Editing a minibinder against an MmcQ/YjbR family protein

The surface this binder covered, on an MmcQ/YjbR family DNA-binding protein, was a mostly helical patch of leucines and tyrosine, rimmed by glutamates, glutamines and a serine. Every structure and binding effect described here was computed, and none was measured.

Target sequence: MTISELLLYCMAKPGAEQSVHSDWKATQIKVADVLFALVKEVEDKRPAVSLKASPELAELLREQHVDIRPSRHLNKAHWSTVFLDGSLPDSQIYYLVDASYQQAVRLLSEPTRQQLSR

Starting binder, 86 residues: SRKRRIIRRYLILGQYYADLLQQIRVSPRERRALRRRFRRGIRRLERLIASAEPDARRKGRRVLRLLRRIYDYLSDGSPLSPFRLQ

The binder's first helix lay across the patch. Its Ile12, Leu13 and Tyr16 together covered target Leu57, Leu60 and Leu61, while its Arg8 and Arg9 formed salt bridges with target Glu56 and Glu63. Further along, binder Asp19, Leu20 and loop residue Ile24 met target Tyr95. Each step edited the best binder so far, called the parent.

1. Arg9 to Tyr, Leu20 to Phe and Glu30 to Asn gave a large predicted loss. The variant could not be placed reliably on the target. Removing the charge that paired with target Glu63 may have mattered, as may altering the second helix's hydrogen bond to target Ser91, but the effects could not be separated.

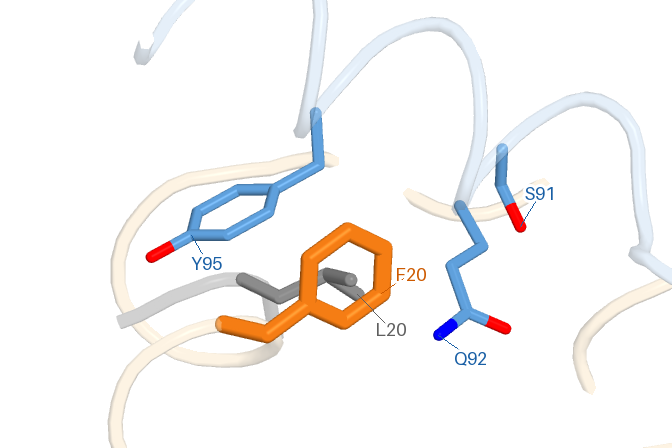
Leu20 to Phe beside target Ser91, Gln92 and Tyr95, with the old side chain gray, the new one orange and target residues blue. In every panel, a dashed line is a polar contact in that particular model; some don't hold up in repeat predictions, and the text doesn't count them.

2. Ile12 to Ala with Glu30 to Arg made a much poorer predicted binder, with no dependable binding geometry. Ile12 had rested against target Glu56, Leu57 and Leu60, a surface alanine was probably too small to cover. Arginine, meanwhile, reversed the charge beside target Pro89 and Ser91.

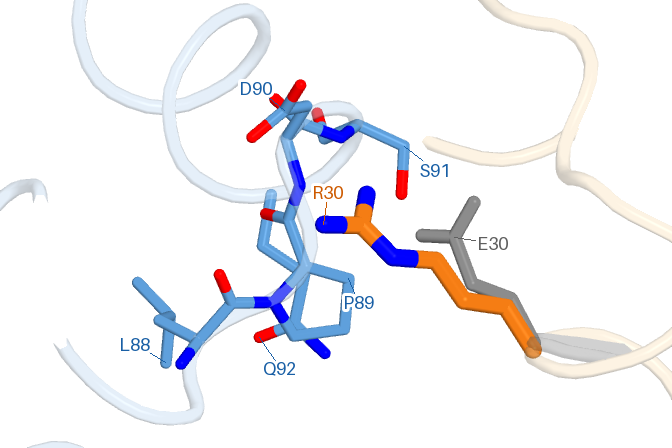
Glu30 to Arg, laid onto the parent's pose, near target Pro89, Asp90 and Ser91.

3. Gln23 to Lys and Arg65 to Val outperformed the parent in silico. Binder position 23 only grazed target Tyr95 before and after, and position 65, in the third helix, had no lasting target contact. Binder Tyr17 even lost its hold on target Gln92, so the contacts did not explain the gain. Both edits were carried forward.

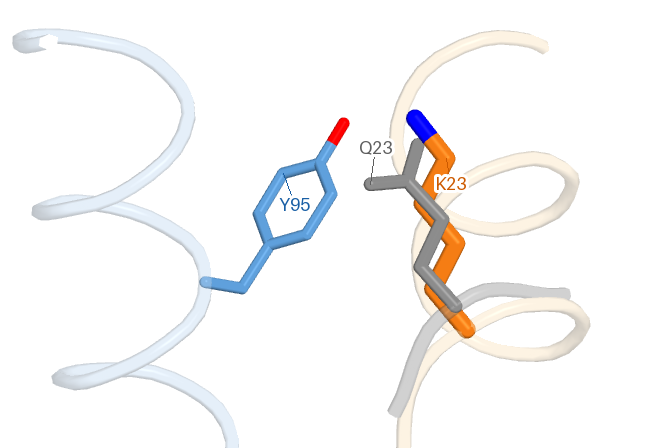
Gln23 to Lys beside target Tyr95.

4. For Lys23 to Tyr and Ile24 to Ser, the predicted effect was negative. Isoleucine had packed against target Ser91 and Tyr95, which the smaller serine merely brushed, and the new tyrosine found no steady partner. Binder Asp19 also lost its hydrogen bond to target Tyr95, suggesting that this end had loosened.

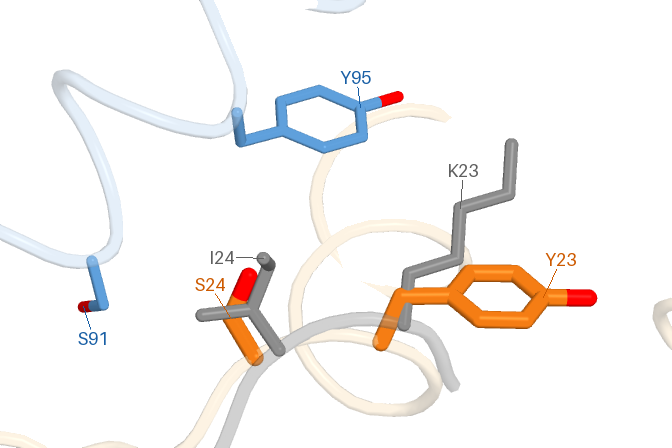
Ile24 to Ser and Lys23 to Tyr near target Ser91 and Tyr95.

5. Arg8 to Lys, Tyr16 to Trp, Ile24 to Ser and Arg37 to Gln underperformed in silico. Tryptophan kept the hydrophobic contacts but lost tyrosine's hydrogen bond to target Gln92, which bonded to binder Glu30 instead. Gln37 preserved the bond to target Gln64. The salt bridge to target Glu56 disappeared and the loop's packing thinned, both plausible costs.

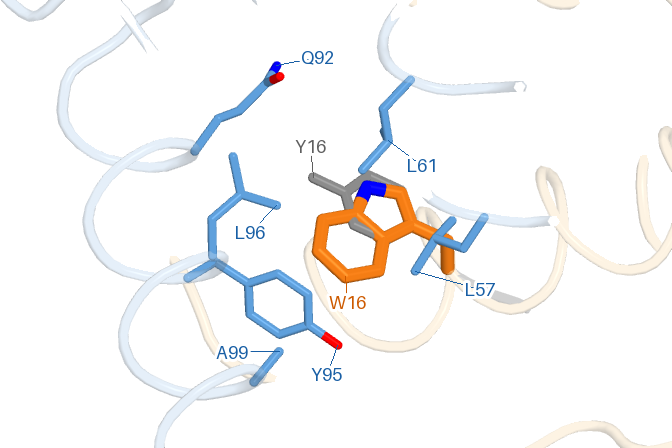
Tyr16 to Trp among target Leu57, Leu61, Gln92, Tyr95 and Leu96.

6. Tyr16 to Phe, Ile24 to Ala, Glu30 to Thr and Ala50 to Asp brought a large predicted loss and left the binder's placement uncertain. Binder position 50 had no steady target contact. The other edits removed a hydroxyl bonded to target Gln92 and shortened side chains around target Ser91, perhaps weakening that whole edge.

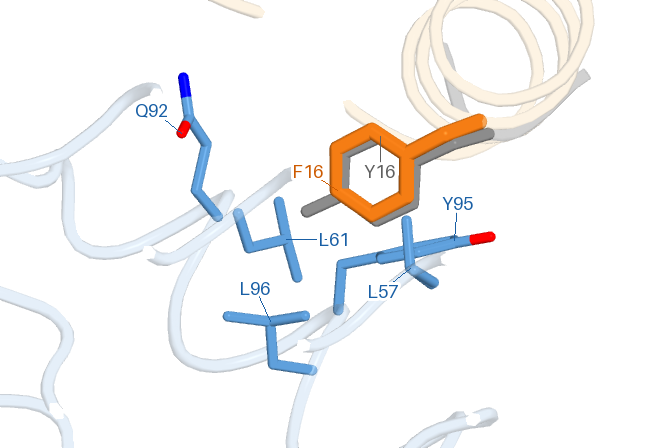
Tyr16 to Phe among target Leu57, Leu61, Gln92, Tyr95 and Leu96.

7. Tyr16 to Met, Arg37 to Lys and Tyr73 to His made a better predicted binder, which became the parent. Flexible, nonpolar methionine settled against target Leu61, Gln92 and Tyr95. Binder Tyr17 regained its hydrogen bond to target Gln92, and binder Ile24 reached target Tyr94. Those additions may have offset Lys37's fainter contact with target Gln64; the histidine stayed outside the interface.

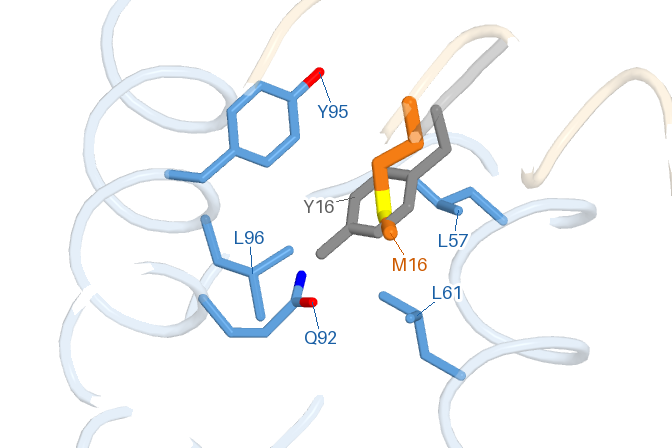
Tyr16 to Met with target Leu57, Leu61, Gln92, Tyr95 and Leu96.

8. With Leu13 to Phe, Leu20 to Val and Arg25 to Leu, the predicted effect was strongly negative. No trustworthy complex emerged. Leu13 had fitted against target Leu60 and Gln64, where a rigid ring may have been awkward, and valine may have fallen short of target Gln92 and Tyr95. Loop residue Arg25 had only skimmed target Ser91.

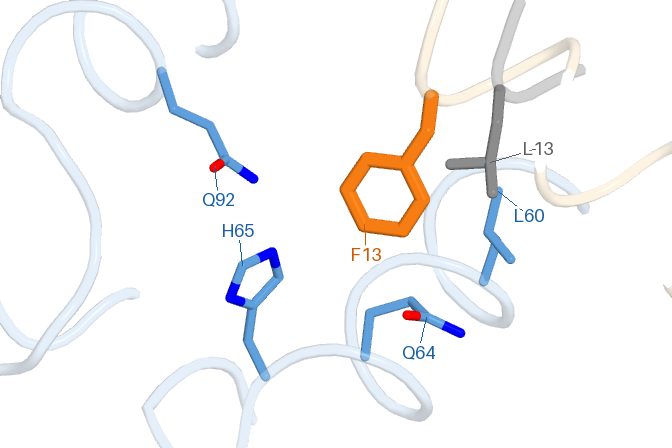
Leu13 to Phe near target Leu60, Gln64 and His65.

9. Ile12 to Val, Leu13 to His and Met16 to Ile underperformed badly in silico. All three positions had covered the target's leucines. Less bulk, more polarity and a new branch near the backbone, respectively, could each have spoiled that fit, though the modelled complex was too uncertain to show how.

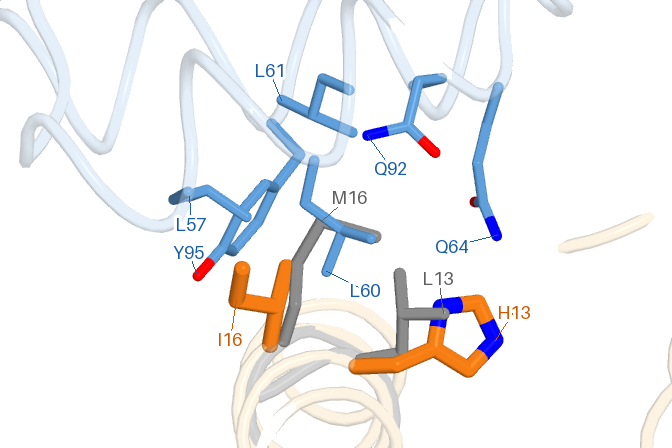
Met16 to Ile and Leu13 to His, laid onto the parent's pose, near target Leu57, Leu60, Leu61 and Gln64.

10. Leu13 to Arg, Val26 to Ala and Lys37 to Arg produced a far poorer predicted binder that lacked a reliable docking position. Arg37 had served in earlier parents, and Val26 had scarcely reached target Ser91. Suspicion therefore fell on Arg13, which put a charge where leucine had covered target Leu60.

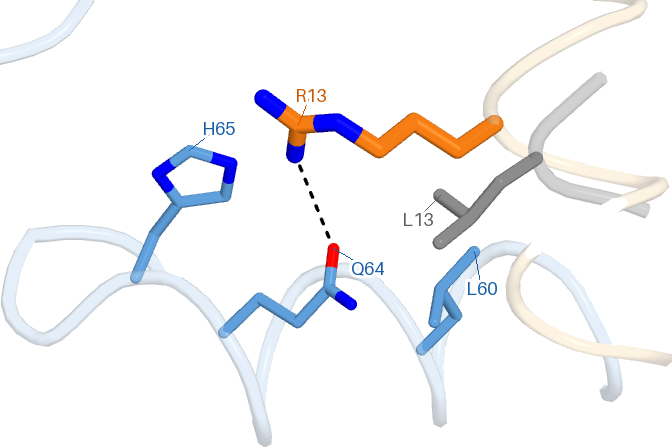
Leu13 to Arg beside target Leu60, Gln64 and His65.

11. Leu20 to Phe, Gln22 to Arg, Ile24 to Ser and Leu66 to Phe yielded a predicted gain, and all were kept. Phe20 retained target Gln92 and Tyr95 and extended to Ser91, perhaps compensating for the packing surrendered by binder Ser24. Binder Met16 reached target Leu57, and binder Glu30 replaced Tyr17 in bonding to target Gln92. Neither Arg22 nor Phe66 steadily contacted the target. Phe20 and Ser24 had each appeared in losing variants, so their company evidently mattered.

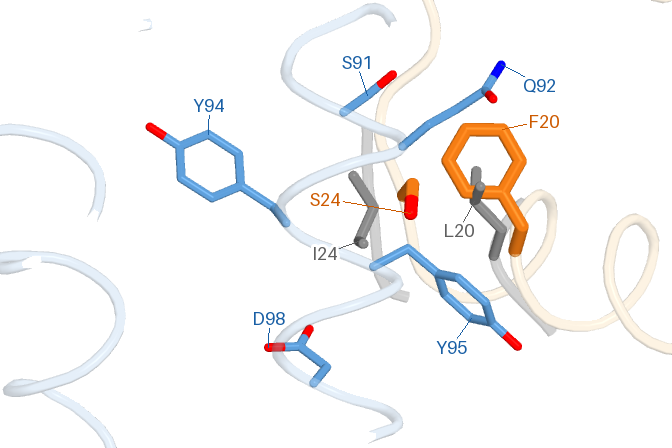
Leu20 to Phe and Ile24 to Ser near target Ser91, Gln92, Tyr94 and Tyr95.

12. Arg8 to Leu, Ile12 to Leu, Leu13 to Phe and Ser24 to Asp caused a steep predicted loss, with no credible bound arrangement. Leucine could not form the salt bridge to target Glu56. Binder positions 12 and 13 stayed hydrophobic, but their altered shapes may have fitted poorly around target Leu60.

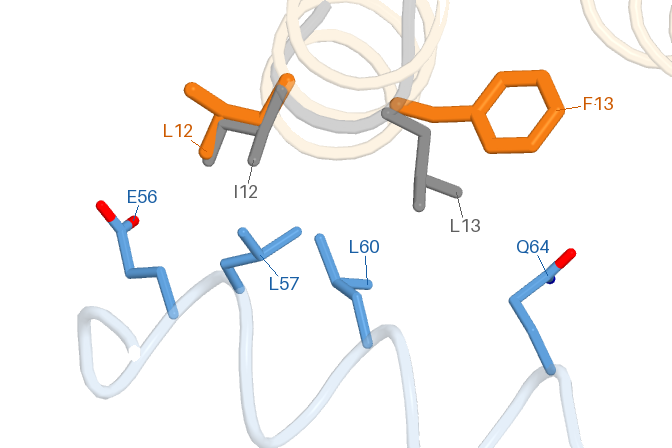
Ile12 to Leu and Leu13 to Phe, laid onto the parent's pose, with target Glu56, Leu57, Leu60 and Gln64.

13. After Arg9 to Leu, Leu13 to Gln and Phe20 to Tyr, the design was a much poorer predicted binder. Its placement was unresolved. The edits removed the charge facing target Glu63, put an amide by target Leu60 and added a hydroxyl near target Tyr95; any could have contributed.

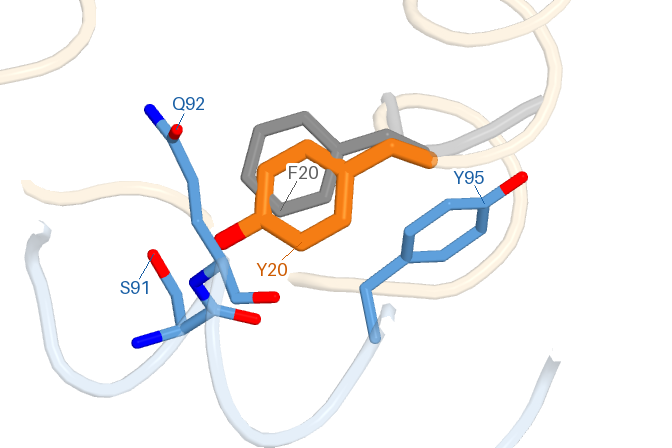
Phe20 to Tyr, laid onto the parent's pose, beside target Ser91, Gln92 and Tyr95.

14. Ile6 to Gln, Met16 to Tyr and Asp76 to Asn outperformed the parent in silico and were carried forward. The restored tyrosine kept methionine's contacts with target Leu57, Leu61 and Tyr95 and added Leu96, although binder Glu30 lost its bond to target Gln92. Fuller packing was a plausible explanation, but the other edits, both outside the interface, could also have helped.

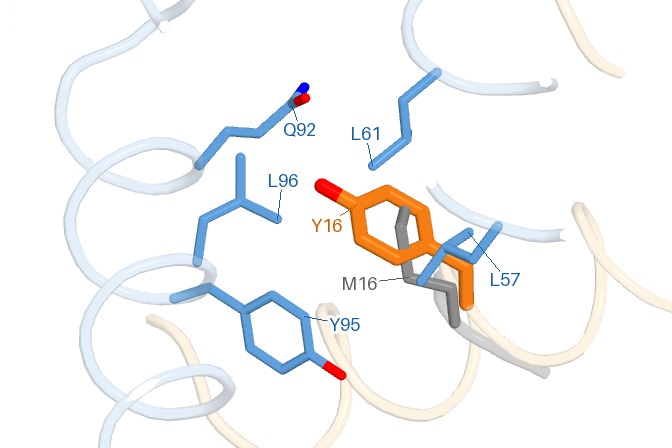
Met16 to Tyr among target Leu57, Leu61, Tyr95 and Leu96.

15. Arg8 to His and Tyr16 to Ser had a strongly negative predicted effect. Histidine hardly reached target Glu56, so the salt bridge was gone. Serine retained target Leu57 but gave up Leu61, Tyr95 and Leu96, probably leaving the hydrophobic centre underfilled.

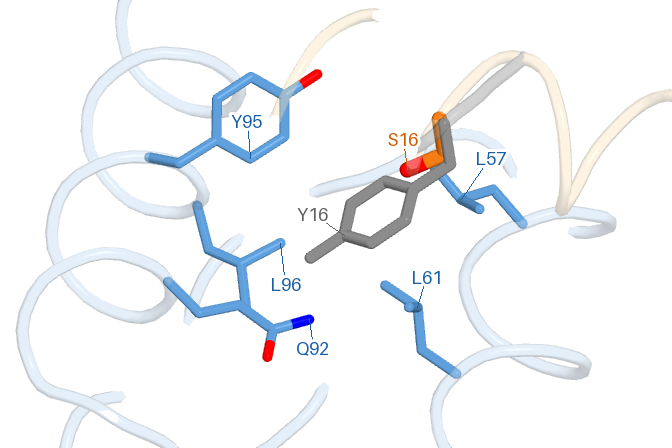
Tyr16 to Ser among target Leu57, Leu61, Tyr95 and Leu96.

16. Tyr16 to Phe, Arg25 to Glu, Lys37 to Gln and Ser81 to Arg resulted in a predicted loss. Phenylalanine covered the same residues as tyrosine, and Gln37 bonded to target Gln64, as the lysine by then did. Binder position 25 remained marginal, position 81 stayed out of contact, and binder Glu30 gained a bond to target Gln92. The contacts left this loss unexplained.

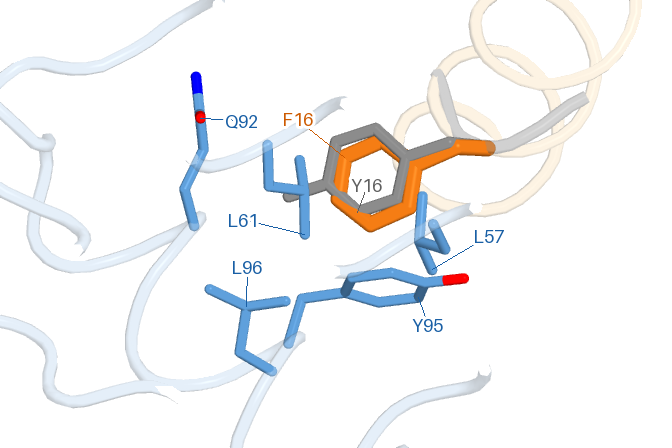
Tyr16 to Phe with target Leu57, Leu61, Gln92, Tyr95 and Leu96.

The best design overall came from step 14 and was a far better predicted binder than the start. It accumulated the edits of steps 3, 7, 11 and 14, with position 16 returning to tyrosine.

Final sequence: SRKRRQIRRYLILGQYYADFLRKSRVSPRERRALRRKFRRGIRRLERLIASAEPDARRKGRRVLVFLRRIYDHLSNGSPLSPFRLQ

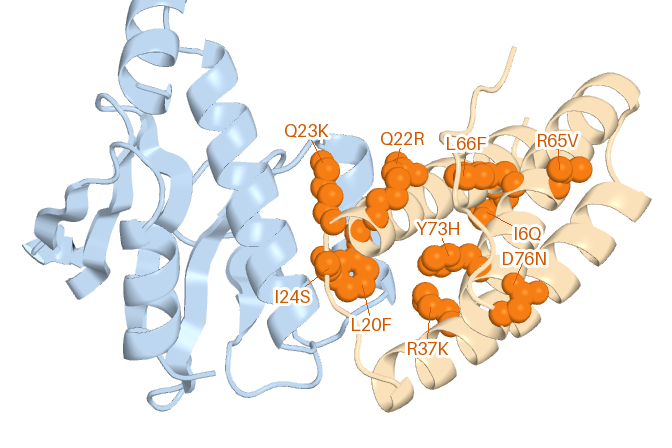
The final complex, with the target pale blue, the binder pale orange and side chains that differ from the start as orange spheres.

What, then, did this target want? The predictions favored binder Ile12 and Leu13 over the target's leucines, and a large, mostly nonpolar side chain at 16: tyrosine in the best design, though methionine also served. They favored Phe20 against target Ser91, Gln92 and Tyr95, with a small Ser24 appearing in a gain only alongside that ring. At the rim, the best design paired Arg8 and Arg9 with target Glu56 and Glu63, and used Asp19, Glu30 and Lys37 to hydrogen-bond with target Tyr95, Ser91 and Gln64, respectively.

The predictions disfavored every variant that replaced binder Arg8, Arg9, Ile12, Leu13 or Glu30, and those carrying Ser, Ile, Phe or Trp at 16, or Val or Tyr at 20. Because edits always came in groups, each preference remained an inference, but together they pointed to a closely fitted hydrophobic centre with its charged and polar rim intact.